# Binder substitutions against a blue copper domain protein

The surface covered by the binder in this series was a patch of loops on a blue (type 1) copper domain-containing protein from Marinifilaceae. All structures and binding effects described here were computed, and only experiments could confirm them.

Target sequence: MKKIQTLLMLIALAFFTACSGGGGSDPDPDPGPGPGPGPVTPDFTVRVSVKTSAHPYFQTGHSEGFTINGEQGKELTLTRGTTYTFSVSTPGHPFYISTSTVGGGSGEVTNGVTNSMTTSGTLSFTPNGTHPDLLYYQCDIHNNMGWKINIVDP

Starting minibinder, 65 residues: QLSMEEKYKDDYNFAKWYINQKKAVGGNSAALDAEYKEYAKDMPEEFLEYLRENYGDQLEVLFNQ

Structure prediction before any mutation:
């Protein structure tokens, strides 16, 4: 449990968002309606919390699990040919795309993936013809933190 | 009777992750090193000694400062 407290301090640093950096004191060079092409809204936000019964792997493997857009172990459906972005802030839990139902470093998918195994930053994934119809998102360190990614054709 | 790597599997996997990330970024990443040092503060002493003995040159940031 000491590691969780320490990781929360790192999460606070990693969650440093510029939400308060709006208009006046921030040197924003664009005073027009809306900012220019800055950071885009990610398709998914990836965080960690203690699993609840809502997580498909509740009581299996690690006691914490990934949340996607605030949902415990959210099942995803992604389309081949589309690039998806994951905003990851998961100190101590490297996030990766996997062929493994278990994770823990098994089955890493790198084709079509940028920034695999990040704990802080943006992972991008573009499903393509080399990928099976079923993948998982997982933690490199712990078992059963993630869940299914269904891959469909356009 | 468990090996150190099995007894402290999560800590071992984190150390492996750090080593692999260092290789990928070319060894010069202060943010990565800070994350590892923070994680390592709570590692058991017997496992830190195991790391020093078996991976010390790959984990020098932990043991040299």
């Amino acid at each position: 449990m000491k590691k969780i407290q320490t990781l929360l301090m790192l999460i606070a640093l990693a969650f440093f968002t510029a939400c308060s950096g709006g208009g006046g004191s921030d040197p924003d060079p664009d005073p027009g309606p809306g900012p220019g092409p800055g950071p885009v809204t990610p398709d998914f936000t990836v965080r960690v919390s203690v699993k609840t019964s809502a997580h498909p792997y509740f009581q299996t493997g690690h006691s914490e699990g990934f949340t996607i857009n605030g949902e415990q172990g959210k099942e995803l459906t992604l389309t081949r040919g589309t690039t998806y972005t994951f905003s990851v802030s998961t100190p101590g839990h490297p996030f990766y795309i996997s062929t493994s139902t278990v994770g823990g470093g098994s089955g890493e998918v790198t084709n079509g993936v940028t920034n695999s195994m990040t704990t802080s930053g943006t992972l991008s994934f573009t499903p393509n013809g080399t990928h099976p119809d079923l993948l998982y998102y997982q933690c490199d360190i712990h078992n059963n933190m993630g869940w299914k990614i269904n891959i469909v054709d356009p | 009777q468990l090996s150190m790597e099995e007894k402290y599997k999560d800590d071992y996997n984190f150390a492996k992750w750090y080593i692999n990330q260092k290789k990928a970024v070319g060894g010069n990443s202060a943010a990565l090193d800070a994350e590892y040092k923070e994680y390592a503060k709570d590692m058991p002493e017997e496992f830190l000694e195991y790391l020093r003995e078996n991976y010390g040159d790959q984990l020098e940031v932990l043991f040299n400062q």

Each variant carried one substitution in the binder and was compared with the working design, meaning the best-ranked sequence up to that point. The starting design could not be placed reliably on the target.

## 1. Q21G

Gln21, in the binder's first helix, had no assignable target contacts. Replacing it with glycine was predicted to be deleterious. The binding mode stayed uncertain, although glycine's flexibility may have destabilized the helix.

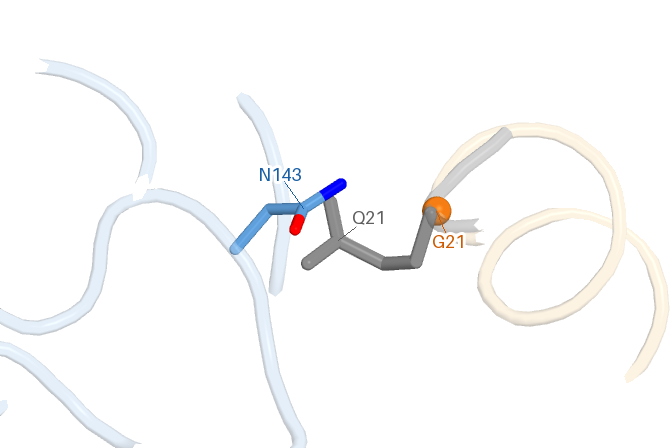
Q21G near target Asn143, with the old binder laid onto the new pose, the old side chain in gray, the new residue in orange and target residues in blue. The close-ups each come from a single predicted structure, whose polar contacts are dashed; only those that persist from model to model count as bonds in the text.

## 2. F14I

Isoleucine replaced Phe14, an aromatic residue of the first helix whose partners were undefined in the starting design. The variant ranked worse. It had no dependable pose either, so contacts could not explain the loss.

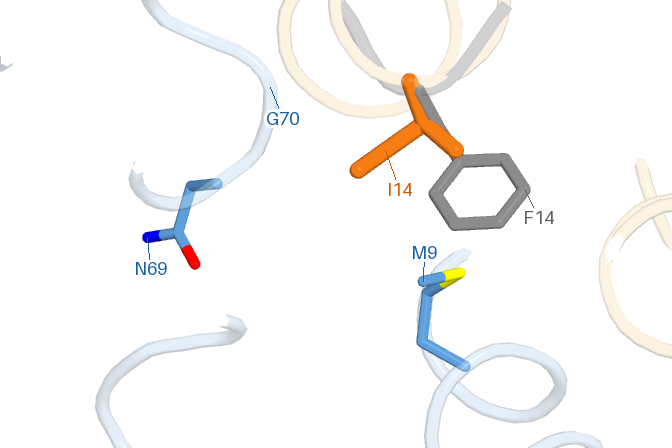
F14I with target Met9, Asn69 and Gly70, the old binder overlaid on the new pose.

## 3. D10I

This substitution exchanged acidic Asp10, in the first helix and without established contacts, for a hydrophobic side chain. The modelled interaction got weaker, and the binder's placement remained too doubtful to show why.

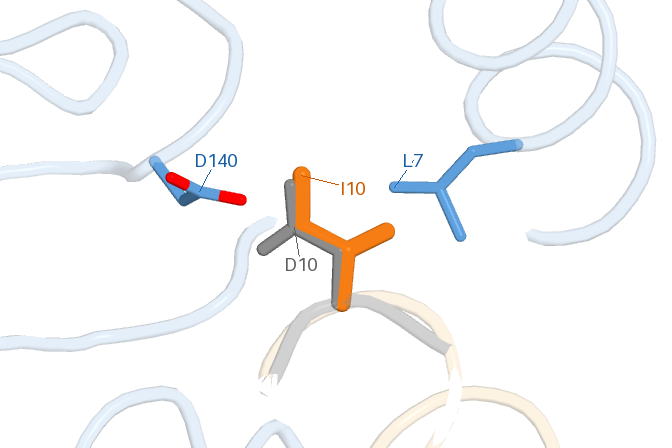
D10I with target Leu7 and Asp140, the old binder overlaid on the new pose.

## 4. D42W

Asp42, in the binder's second helix, had no known partner when it was changed to bulky tryptophan. The substitution was predicted to be deleterious. No credible interface emerged to suggest a cause.

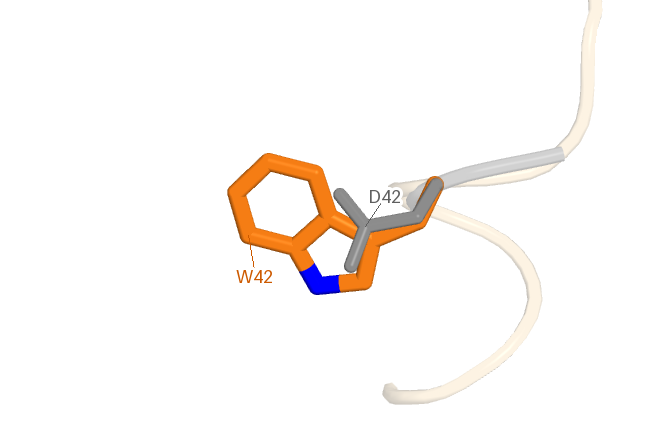
D42W, with the old binder laid onto the new pose and no target residue close enough to draw.

## 5. Y39D

Aspartate took the place of Tyr39, another second-helix residue with undetermined contacts. This variant ranked worse and still lacked a settled pose. Trading an aromatic ring for a small charged group might have disturbed the binder's own packing.

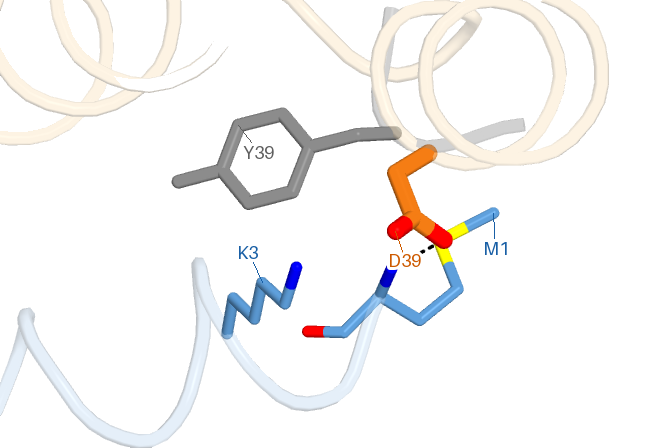
Y39D with target Met1 and Lys3, the old binder overlaid on the new pose.

## 6. W17L

Trp17 of the first helix, whose contacts could not be read from the starting model, became the smaller leucine. The modelled interaction weakened. With the complex still uncertain, the loss could not be traced to any target residue.

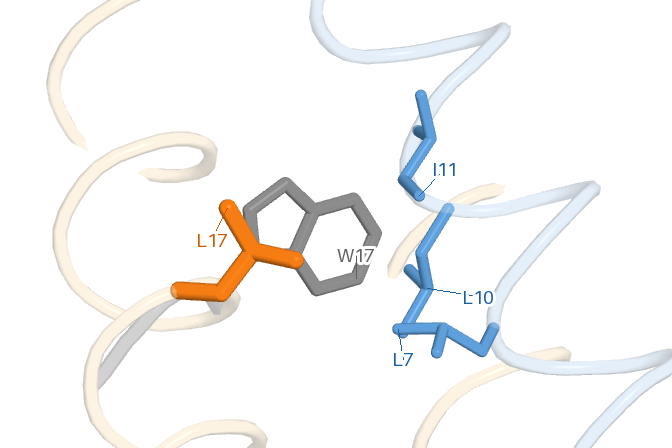
W17L with target Leu7, Leu10 and Ile11, the old binder overlaid on the new pose.

## 7. Y39W

Binder Tyr39, still without defined partners, was changed to a larger aromatic residue. This was predicted to be deleterious, so the starting sequence remained the working design. The pose was unresolved, but the losses with both aspartate and tryptophan suggested that tyrosine's particular size and shape suited the position.

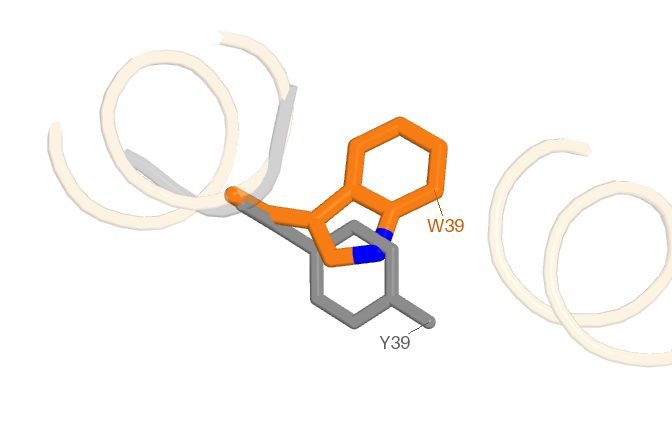
Y39W, with the old binder laid onto the new pose and no target residue within drawing range.

## 8. N13K

Lysine replaced Asn13, a first-helix residue with no assignable contacts. The variant ranked far better and became the working design.

The binder now took a well-defined pose. Its Lys13 hydrogen-bonded to the backbones of target Gly104 and Ile141 and lay against Ile141. Loops often leave backbone carbonyls exposed, and lysine probably reached oxygens that the shorter asparagine could not, while its hydrocarbon stem suited the neighbouring isoleucine.

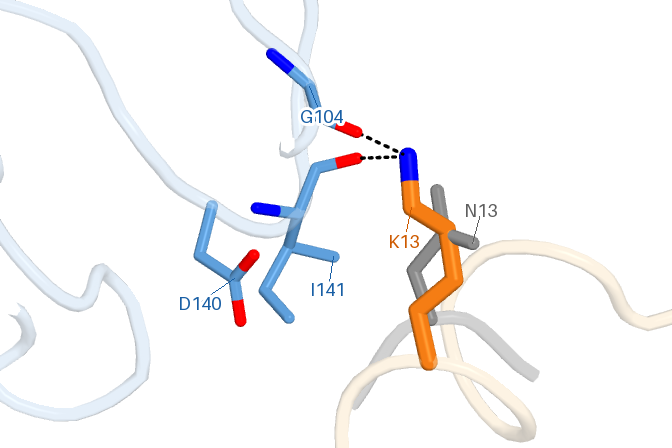
N13K with target Gly104, Asp140 and Ile141.

## 9. W17Y

In the working design, binder Trp17 rested on target Pro94 and Thr119 and hydrogen-bonded to the backbone of Met117. With tyrosine in its place, the modelled interaction got much weaker, and the defined pose was lost. The indole likely supplied both a broad face and a well-placed NH donor, a combination that neither tyrosine nor the earlier leucine could reproduce.

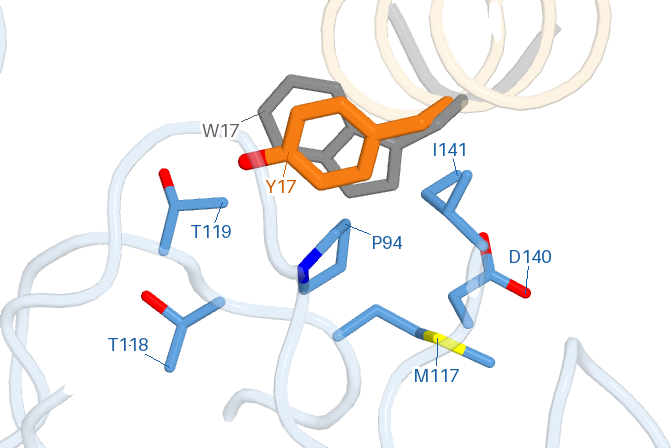
W17Y laid onto the earlier design's pose, with target residues including Pro94, Met117 and Thr119.

## 10. D11L

Asp11, in the binder's first helix, made no consistent contact with the target. Its substitution by leucine was predicted to be strongly deleterious, and the binder could no longer be placed with confidence. Direct contacts did not explain this; the aspartate may have supported the binder's own structure.

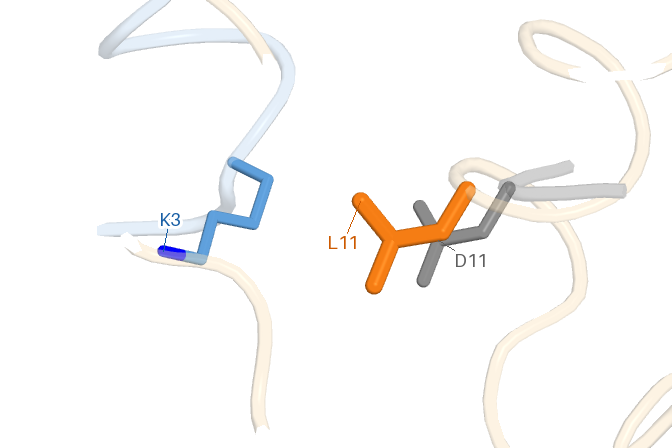
D11L with target Lys3.

## 11. E35V

Valine replaced Glu35, which reached from the second helix to hydrogen-bond with the backbone of target Gly92 and with Thr119, against which it also packed. The variant ranked far worse and had no reliable pose. Valine's side chain cannot form hydrogen bonds, so the second helix probably lost its attachment.

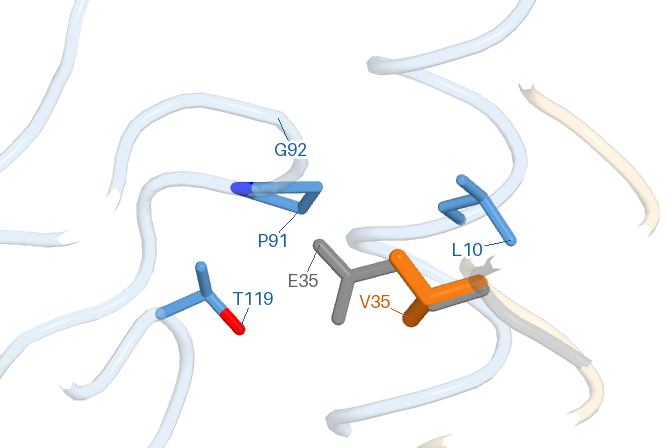
E35V laid onto the earlier design's pose, with target Leu10, Pro91, Gly92 and Thr119.

## 12. E35D

Aspartate kept the charge of binder Glu35 while shortening the side chain that linked target Gly92 and Thr119. The modelled interaction became much weaker, and the placement was again uncertain. Charge alone was apparently insufficient, and glutamate's extra methylene may have been needed to reach both partners.

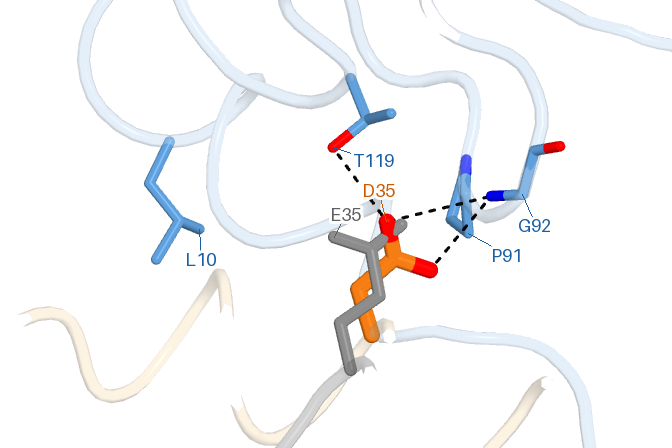
E35D with target Leu10, Pro91, Gly92 and Thr119.

## 13. N20R

Asn20, in the first helix, had no persistent target contact and was changed to arginine. The substitution was predicted to be beneficial and joined N13K in the working design.

Arg20 formed a salt bridge with target Asp140, and elsewhere binder Phe14 gained packing against target Pro94. The long, positive side chain probably helped by reaching a carboxylate that asparagine had left unengaged.

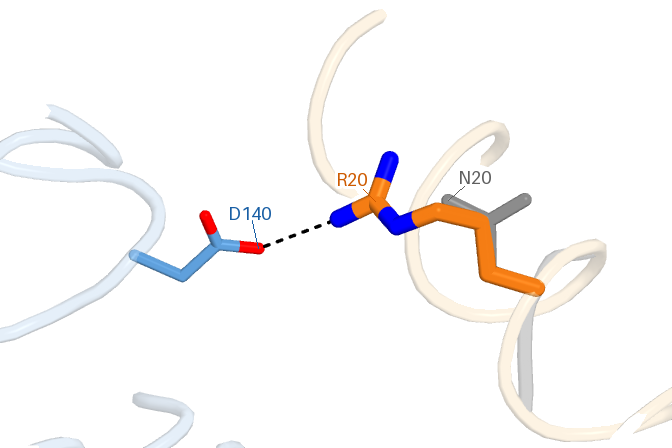
N20R with target Asp140.

## 14. A24K

One turn further along the same helix, Ala24 also lacked a stable partner on the target. The lysine variant ranked better and was carried forward. Lys24 only grazed target Ser116, too little to explain the gain, though a longer-range electrostatic effect was possible.

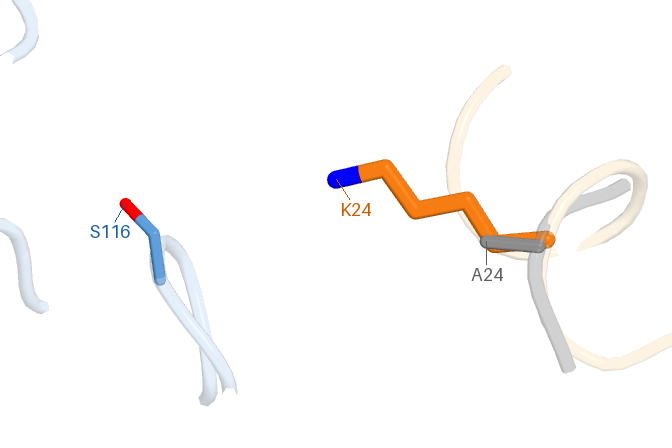
A24K with target Ser116.

## 15. P44A

Alanine replaced Pro44, which sat in a binder loop and did not regularly touch the target. The modelled interaction got far weaker. The binder adopted a different pose, with Ala44 just brushing target Ile11. Proline restricts the backbone, so it may have held the loop in a shape that positioned the helices.

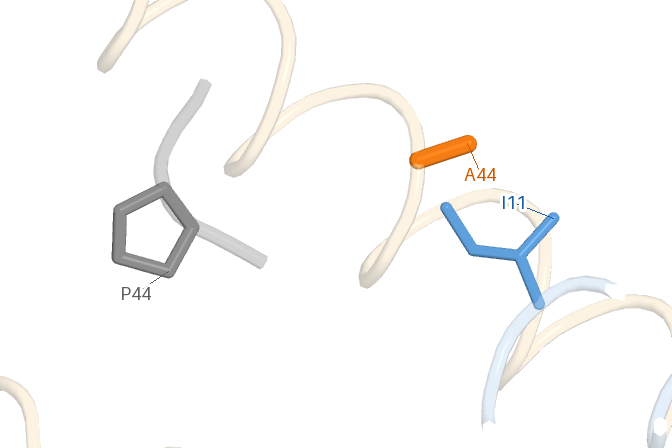
P44A with target Ile11, the old binder overlaid on the new pose.

## 16. E35H

Binder Glu35, the hydrogen-bonding partner of target Gly92 and Thr119, was exchanged for histidine. This was predicted to be strongly deleterious. The pose shifted, and His35 leaned on target Pro91 without the former hydrogen bonds. Together with valine and aspartate, histidine pointed to a need for both a carboxylate and sufficient reach.

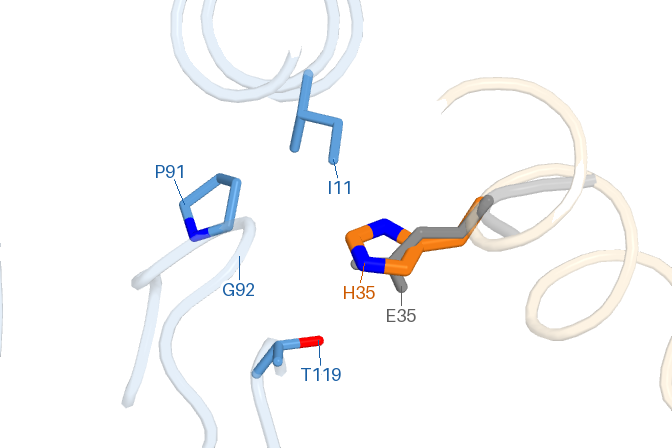
E35H with target Ile11, Pro91, Gly92 and Thr119, the old binder overlaid on the new pose.

## 17. K24T

Threonine replaced binder Lys24, which made only glancing contact with target Ser116. The variant ranked worse, so lysine was retained. Thr24 had no lasting target contact. Since both alanine and threonine ranked below lysine, length or positive charge may have mattered, but the contacts did not settle the reason.

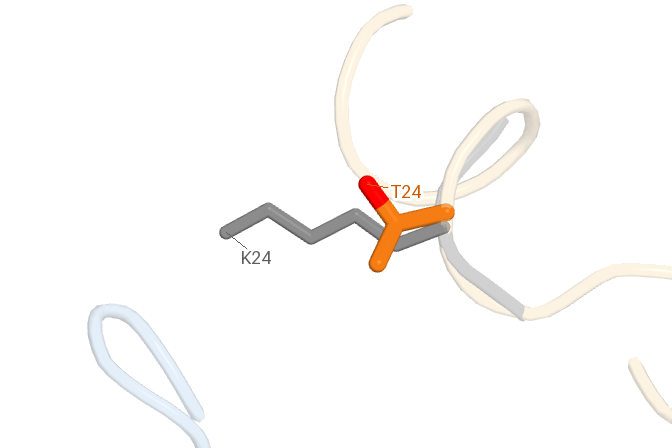
K24T, with the old binder laid onto the new pose and no target residue near enough to show.

## The resulting design

The best design overall was variant 14, which combined N13K, N20R and A24K. It ranked far better than the start and had a confidently predicted interface.

Final sequence: QLSMEEKYKDDYKFAKWYIRQKKKVGGNSAALDAEYKEYAKDMPEEFLEYLRENYGDQLEVLFNQ

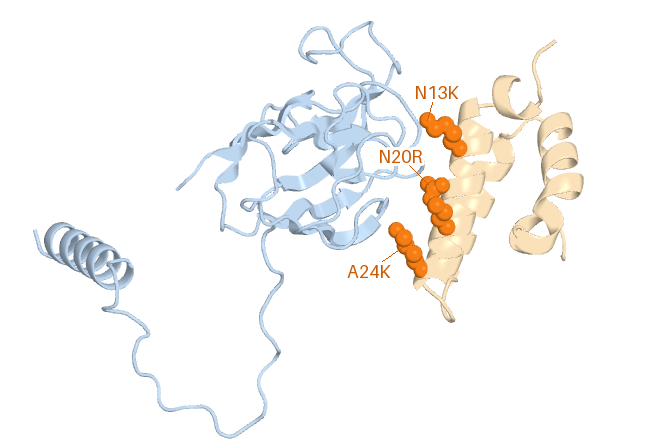
The whole final complex, with the target in pale blue, the binder in pale orange and the side chains that differ from the start as orange spheres.

## What this target wanted from a binder

The predictions favored one helical face laid across the target's loops, with long basic side chains flanking an aromatic centre. Lysine at binder position 13 gave the largest gain, engaging the backbones of target Gly104 and Ile141. Arginine at position 20 paired with target Asp140, and lysine was preferred at position 24 despite its marginal contact.

In the centre, binder Phe14 packed against target Gly92, Pro94 and Ile141, while binder Trp17 covered target Pro94 and Thr119 and bonded to the Met117 backbone. Acidic residues completed the modelled interface. Binder Asp10 lay against target Ile141 and His142 and hydrogen-bonded to the latter, and Glu35 tied the second helix to target Gly92 and Thr119. The evidence for Asp10 and Phe14 was thinner, because each was substituted only before a reliable pose existed.

The predictions disfavored smaller residues at position 17 and every replacement tried for Glu35, even aspartate. They also argued against treating residues outside the interface as free to change: substitutions at binder Gln21, Tyr39 and Asp42 ranked worse, and those at Asp11 and Pro44 far worse. Overall, they favored side chains with the reach and geometry to hydrogen-bond to exposed loop backbone, supported by aromatic packing around target Pro94.